Let's begin with the surface our binder covers: a patch of strands, loops and a little helix on a putative lipoprotein from Enterobacterales. The binder is an antibody Fv, with its heavy chain (HC) and light chain (LC) each numbered sequentially. Every structure and outcome here is computed rather than measured.

Here is the target: MKTRFLLMPALFGVALLAGCTSDYVMATKDGQMILTDGKPEIDKTTGLIRYTDERGNERQINGNDVSQIIER

And here is the starting design: VH: QVQLVQSGAEVKKPGSSVKVSCKASGGSSDYPDASWVRQAPGQGLEYLGWIFIDLDQIKYNEKFKGRVTITADKSTSTAYMELSSLRSEDTAVYYCARDEVNNFAFNGFAYWGQGTMVTVSS VL: DVVMTQSPLSLPVTLGQPASISCRSSQSLLHSNGNTDLYWFQQRPGQSPRRLIYKVSNRSSGVPDRFSGSGSGTDFTLKISRVEAEDVGVYYCMQSVQEPDTFGQGTKLEIK

The two are predicted to dock like this:
Amino acid sequence: MKTRFLLMPALFGVALLAGCTSDYVMATKDGQMILTDGKPEIDKTTGLIRYTDERGNERQINGNDVSQIIER
Amino acid sequence: QVQLVQSGAEVKKPGSSVKVSCKASGGSSDYPDASWVRQAPGQGLEYLGWIFIDLDQIKYNEKFKGRVTITADKSTSTAYMELSSLRSEDTAVYYCARDEVNNFAFNGFAYWGQGTMVTVSS
Amino acid sequence: DVVMTQSPLSLPVTLGQPASISCRSSQSLLHSNGNTDLYWFQQRPGQSPRRLIYKVSNRSSGVPDRFSGSGSGTDFTLKISRVEAEDVGVYYCMQSVQEPDTFGQGTKLEIK
Repeated sequence: MKTRFLLMPALFGVALLAGCTSDYVMATKDGQMILTDGKPEIDKTTGLIRYTDERGNERQINGNDVSQIIER
Repeated sequence: QVQLVQSGAEVKKPGSSVKVSCKASGGSSDYPDASWVRQAPGQGLEYLGWIFIDLDQIKYNEKFKGRVTITADKSTSTAYMELSSLRSEDTAVYYCARDEVNNFAFNGFAYWGQGTMVTVSS
Repeated sequence: DVVMTQSPLSLPVTLGQPASISCRSSQSLLHSNGNTDLYWFQQRPGQSPRRLIYKVSNRSSGVPDRFSGSGSGTDFTLKISRVEAEDVGVYYCMQSVQEPDTFGQGTKLEIK
């Protein structure tokens, strides 16, 4: 007989997404997830994506390295 | 493999508006951008604007300021271009073009639609 | 706007001979990041445009290697090493370095 708390799933980080919420998530082709503060901007001429990370730092990533951009 | 299918030819009166659609077929909903280009009869190519769909980021050719509206519906893989206050000089074939699927580093204009003839006559 | 000027505007060529099309921009197309978004398109009679070359010299998938692009700064060239009957059409250069994207006037290639 299994006596598992169902409360244990609530203690995984999944149900407790109580951290800082960013406006977007970018998934990379190598499997990373990048959380942004606000909407990313793409430079049409270079294909670079500029974004603000969760710490407020301006960052860039090559659009060729990104597989998906999702609003949250 | 990817095909861009545009809406059919339209005949319009001066002062009206036209909305042209461009649907990606045979592919997924990964449709990162759409550009719009027109060609008047016997003339060259003229850029109207561009949309990056996932971010709703839009650029317009200022020559058409206030007359062109570019939108997209990601769920249907369809981009739209609306041109208002039509004049006879807007008579042209209107093309959509887009980059390759899953390419966010724009080597753009990789695929072109079949074109939509818009004729403006009184 | 960046003005793109092609020459010649009409290019009759004998089958099997080379062809060369020039494209000049009114200002440098070297972006501050080192890129040059200079494109070449082919439009066969009655068809939509087709991208031949992107970023000055990169051939699109399915484009024969008899097509090549070169140039820098303000001067760019499309070359066809041996013209074939299927190459008949109008060729356009285009810049995408500064909004709005702008095209050259076109060069009509014909077999004489």

Binder residues always carry HC or LC, and the rest are the target's. Two strand residues, Ile42 and Ile69, offer a hydrophobic surface to HC Phe52, while HC Gln57 hydrogen-bonds to the Ile42 backbone. On a nearby loop, Lys44 rests against HC Trp50 and forms salt bridges with LC Glu99 and LC Asp101. This design is our first running best.

## Mutant 1

Once we change HC aspartate 54 to tyrosine and LC aspartate 101 to glutamate, the predicted interaction stays about as it was. HC Tyr54 settles against Ile69, which the aspartate only grazed, and LC Glu101 keeps the salt bridge to Lys44. But LC Glu99 loses its own bridge, so gains and losses may cancel. We keep the starting design.

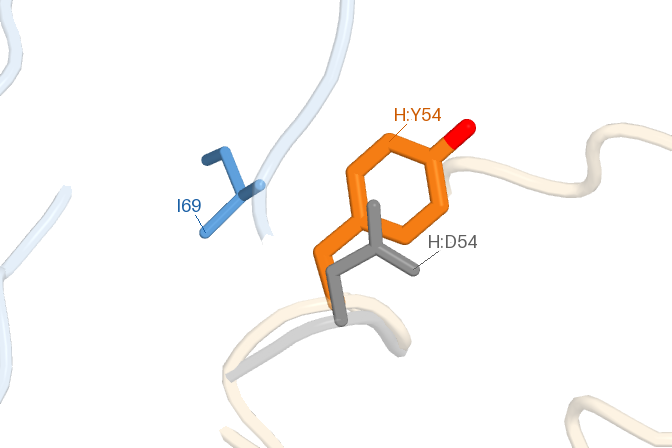
HC aspartate 54 to tyrosine beside target Ile69, with the old side chain gray, the new one orange and the target blue. The close-ups each come from a single predicted structure, whose polar contacts are dashed; the text goes by what most predictions agree on, which may be fewer bonds.

## Mutant 2

Carrying HC phenylalanine 104 to tryptophan, the modelled complex appears about as stable as the running best. The larger ring still covers Gly63, Val66 and Ile69 but gives up Ser67. Extra aromatic bulk seems to buy nothing, and we leave it behind.

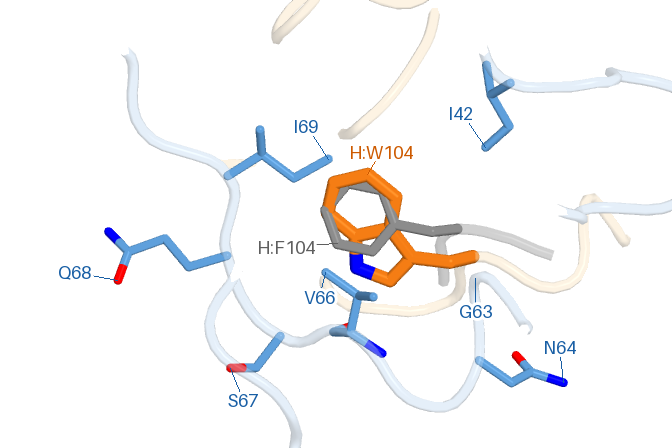
HC phenylalanine 104 to tryptophan, with target Gly63, Val66, Ser67 and Ile69.

## Mutant 3

What HC phenylalanine 52 to isoleucine does, basically, is reduce predicted binding. The ring spanned Ile42 and Ile69, and the mutant cannot be placed reliably on the target. Isoleucine is hydrophobic too, so the ring's shape and reach probably matter. The phenylalanine stays.

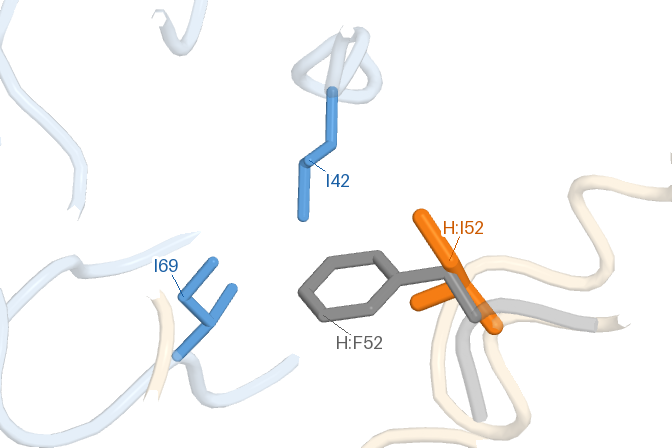
HC phenylalanine 52 to isoleucine, with target Ile42 and Ile69.

## Mutant 4

Carrying HC glutamine 57 to tryptophan and HC phenylalanine 106 to glutamate, the binder forms a far weaker predicted interaction than the running best. We have no dependable structure, so consider the old contacts. Tryptophan may break the glutamine's hydrogen bond to the Ile42 backbone, while glutamate puts a charge where a ring lay against Ile42 and Lys44. Either could be responsible, and we take neither.

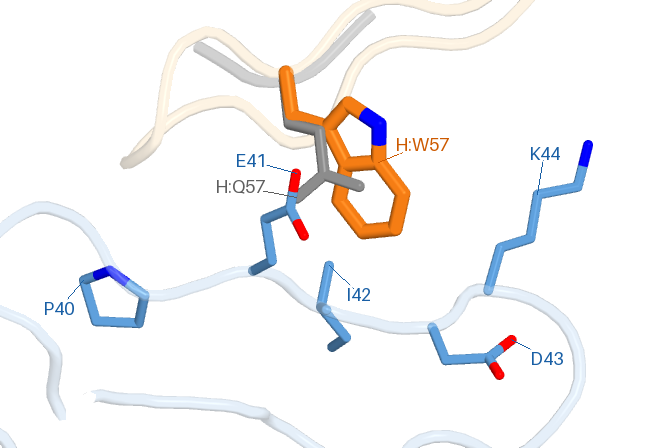
HC glutamine 57 to tryptophan, laid onto the earlier design's pose near target Glu41, Ile42 and Lys44.

## Mutant 5

Judged against the running best, HC aspartate 30 to arginine with HC aspartate 33 to glutamate confers improved predicted binding. Neither aspartate had a steady contact. Now HC Arg30 just brushes Ser67 and Gln68, and HC Glu33 still has no lasting partner. These contacts hardly explain the gain, and we can't credit either substitution alone. The pair goes forward as our running best.

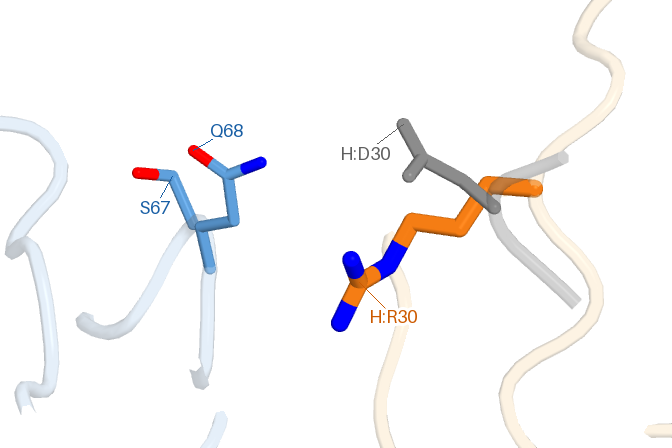
HC aspartate 30 to arginine, with target Ser67 and Gln68.

## Mutant 6

Once we change HC leucine 55 to isoleucine and HC glutamine 57 to glutamate, the predicted interaction is severely undermined. The leucine nestled against Tyr24, Lys39, Pro40 and Ile69, and the glutamine bonded to the Ile42 backbone. The new arrangement is uncertain, but notice what these conservative-looking substitutions do: isoleucine branches closer to the backbone, and glutamate loses the amide's hydrogen-bond donor. We discard both.

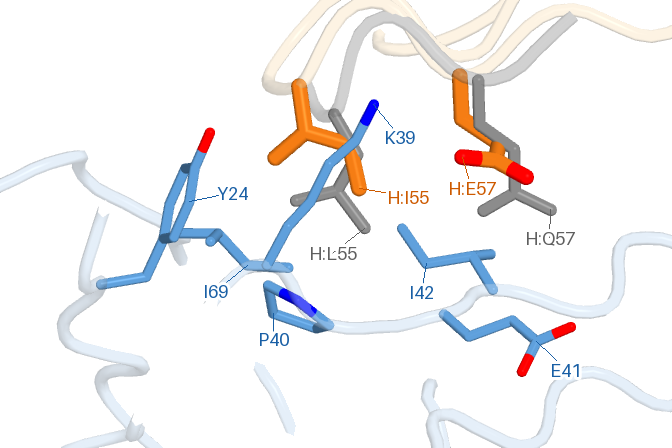
HC leucine 55 to isoleucine and HC glutamine 57 to glutamate, with target Tyr24, Lys39, Pro40 and Ile42.

## Mutant 7

Carrying HC asparagine 102 to threonine and LC histidine 31 to serine, the modelled complex appears roughly as stable as the running best. The asparagine's faint contacts with Lys29 and Asn64 disappear, as does the histidine's hydrogen bond to Thr45. They seem dispensable in this setting, but the running best is unchanged.

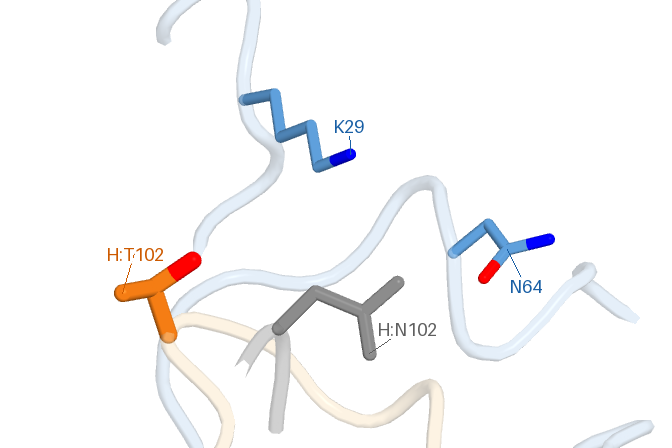
HC asparagine 102 to threonine, with target Lys29 and Asn64.

## Mutant 8

What HC tryptophan 50 to tyrosine and HC alanine 105 to phenylalanine do together is reduce predicted binding. The tryptophan supported Lys44, and the alanine just reached Gly47. Without a trustworthy structure, we can only suggest that the smaller ring covers the lysine less well, or that phenylalanine crowds the target. Neither is kept.

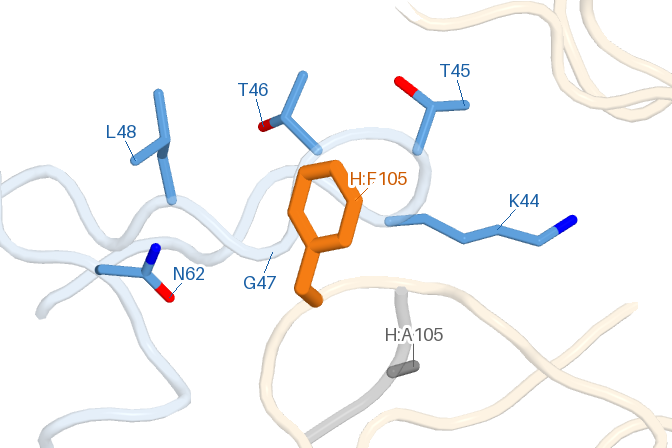
HC alanine 105 to phenylalanine, laid onto the earlier design's pose near target Thr46, Gly47 and Asn62.

## Mutant 9

Carrying HC glutamine 57 to phenylalanine, the binder is predicted to interact far more weakly than the running best. No clear binding geometry emerges, but this time the position is tested alone. A phenyl ring is bulkier and cannot hydrogen-bond to the Ile42 backbone, which suggests that the amide matters. We keep the glutamine.

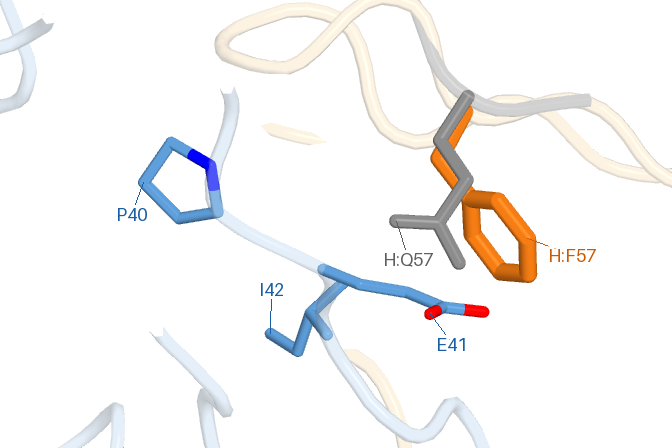
HC glutamine 57 to phenylalanine, laid onto the earlier design's pose near target Pro40, Glu41 and Ile42.

## Mutant 10

Judged against the running best, HC phenylalanine 104 to asparagine with HC phenylalanine 106 to methionine improves computed binding. HC Asn104 gives up the ring's packing against Ile42, Gly63 and Ile69 and only skims Asn64. HC Met106 keeps Gly47 and adds Ile42. Elsewhere, HC Leu55 reaches Glu41 and HC Lys59 meets Lys44. Perhaps slimmer side chains let the surfaces settle together. Both substitutions enter the running best.

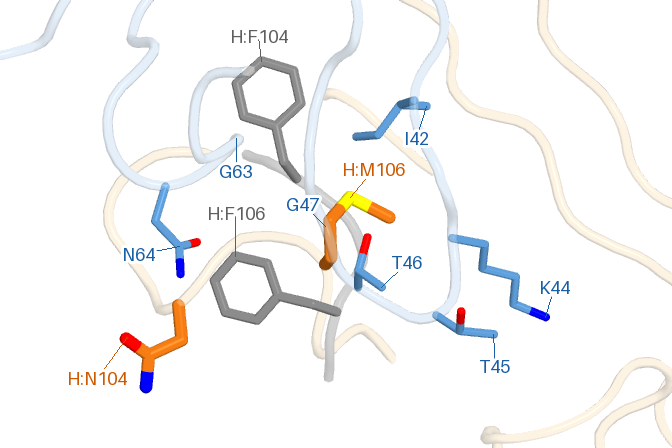
HC phenylalanine 106 to methionine and HC phenylalanine 104 to asparagine, with target Ile42, Gly47, Gly63 and Asn64.

## Mutant 11

Once we change HC valine 101 to isoleucine, the predicted interaction is essentially preserved. The valine made a backbone hydrogen bond to Lys29, whereas the isoleucine leans on Ser67. That looks like an even trade, and we stay with valine.

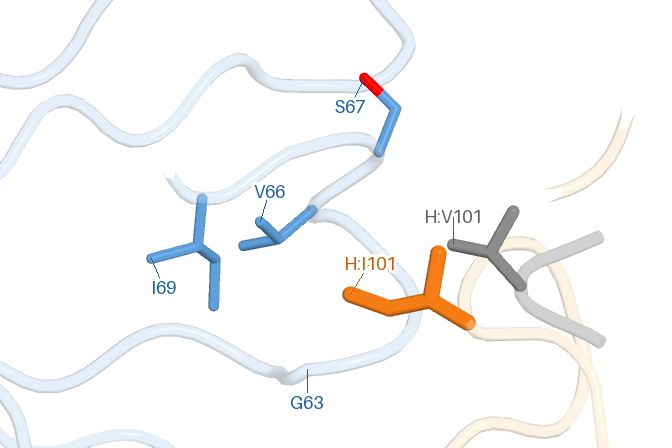
HC valine 101 to isoleucine, with target Val66, Ser67 and Ile69.

## Mutant 12

Carrying HC phenylalanine 52 to methionine and HC alanine 105 to glutamine, the modelled complex appears far less stable than the running best. We remove the ring over Ile42 and Ile69 and enlarge a residue that lightly touched Asn64. The new contacts can't be established. Losing the ring is a plausible cause, given mutant 3, though glutamine may contribute. We drop the pair.

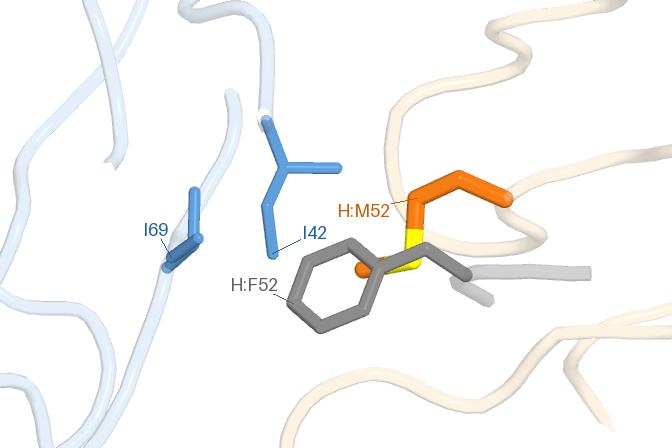
HC phenylalanine 52 to methionine, with target Ile42 and Ile69.

## Mutant 13

What HC aspartate 54 to arginine and LC aspartate 101 to alanine do is sharply reduce predicted binding. Alanine cannot maintain the salt bridge to Lys44, and a long arginine may fit poorly where HC Asp54 rested on Ile69. Both ideas are inferences, since the mutant has no reliable placement. The aspartates stay.

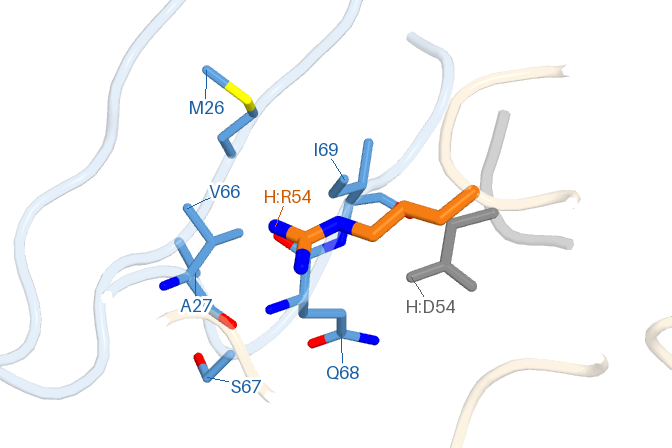
HC aspartate 54 to arginine, laid onto the earlier design's pose near target Ser67, Gln68 and Ile69.

## Mutant 14

Carrying LC aspartate 37 to tyrosine, the binder forms a far stronger predicted interaction than the running best. The aspartate scarcely reached Thr45, but the tyrosine packs against it, plausibly filling a gap. Although HC Leu55 loses Glu41, other contacts form: HC Tyr47 with Lys44, HC Trp50 with Ile42, and LC His31 with Thr46. A single substitution earns the credit here, and this becomes our running best.

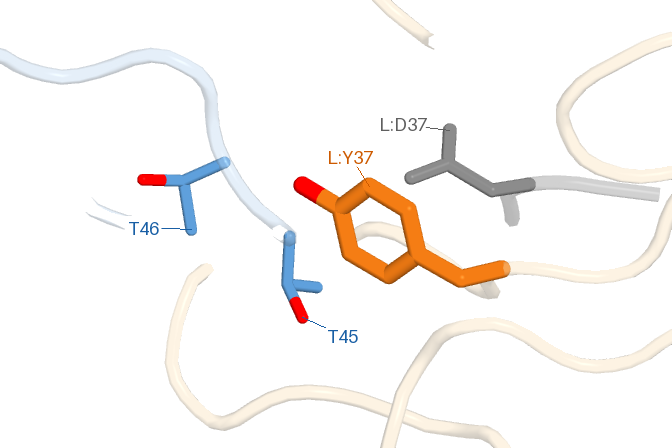
LC aspartate 37 to tyrosine, with target Thr45 and Thr46.

## Mutant 15

Judged against the running best, HC tryptophan 50 to aspartate greatly diminishes predicted binding. The aspartate actually gains a salt bridge to Lys44, but the tryptophan's contact with Ile42 goes. HC Phe52 also slips off Ile69, and HC Tyr47 no longer packs against Lys44. Another charge pair apparently cannot replace a broad aromatic surface, so we keep the tryptophan.

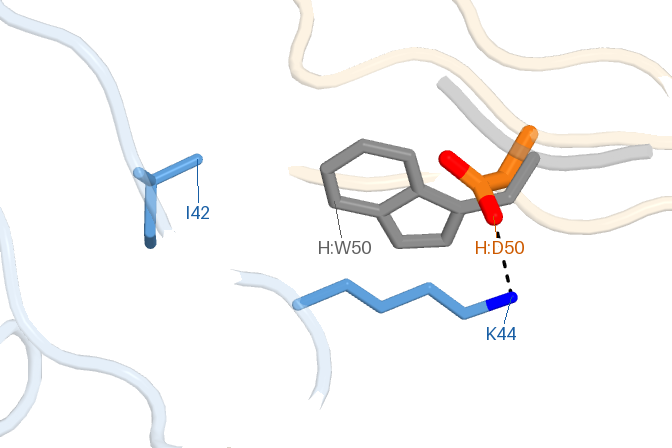
HC tryptophan 50 to aspartate, with target Ile42 and Lys44.

## Mutant 16

Once we change HC aspartate 54 to methionine and LC tyrosine 37 to glutamine, the predicted interaction is weakened. Locally, things look reasonable: methionine holds Ile69 and adds Gln68, and glutamine still meets Thr45. But HC Trp50 loses Ile42, HC Phe52 loses Ile69, and HC Arg30 approaches the similarly charged Lys29. The cost may lie in those indirect changes. We keep neither substitution.

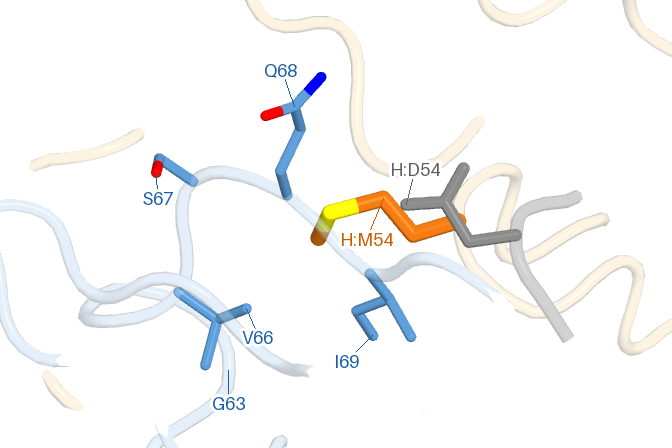
HC aspartate 54 to methionine, with target Gln68 and Ile69.

## Mutant 17

Carrying HC phenylalanine 52 to asparagine and HC asparagine 102 to aspartate, the modelled complex appears less stable than the running best. HC Asp102 turns a glancing contact with Lys29 into a salt bridge, while HC Asn52 retains Ile42 but loses Ile69. The lost hydrophobic cover probably outweighs the new bridge, and the running best stands.

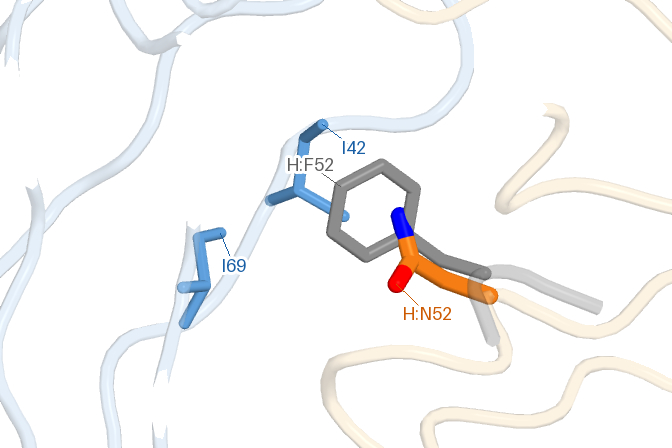
HC phenylalanine 52 to asparagine, with target Ile42 and Ile69.

## What this target wants

The best design overall is mutant 14, predicted to bind far better than the start. It carries HC Arg30, HC Glu33, HC Asn104, HC Met106 and LC Tyr37.

Here is its sequence: VH: QVQLVQSGAEVKKPGSSVKVSCKASGGSSRYPEASWVRQAPGQGLEYLGWIFIDLDQIKYNEKFKGRVTITADKSTSTAYMELSSLRSEDTAVYYCARDEVNNNAMNGFAYWGQGTMVTVSS VL: DVVMTQSPLSLPVTLGQPASISCRSSQSLLHSNGNTYLYWFQQRPGQSPRRLIYKVSNRSSGVPDRFSGSGSGTDFTLKISRVEAEDVGVYYCMQSVQEPDTFGQGTKLEIK

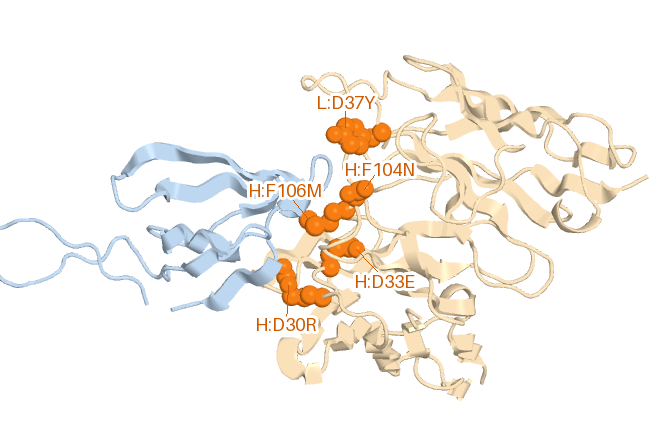
The whole final complex, with the target pale blue, the binder pale orange and side chains that differ from the start as orange spheres.

So what do the predictions favor? Over Ile42 and Ile69, they favor aromatic cover from HC Phe52, with HC Trp50 spanning Ile42 and Lys44. Alongside, they favor the amide of HC Gln57 at the Ile42 backbone, and the ring of LC Tyr37 against Thr45. The best design also keeps hydrophobic HC Leu55 against Tyr24 and Pro40, and acidic LC Glu99 and LC Asp101 around Lys44, though none of these is tested alone.

Two gains come as pairs. One is HC Glu33 with HC Arg30, which hydrogen-bonds to the Ser67 backbone in the final model. The other is HC Asn104 with HC Met106, so rings are not needed everywhere.

The predictions argue against replacing the rings at HC 50 and HC 52, putting bulk or a negative charge at HC 57, and giving up packing on the target's two isoleucines for an extra salt bridge.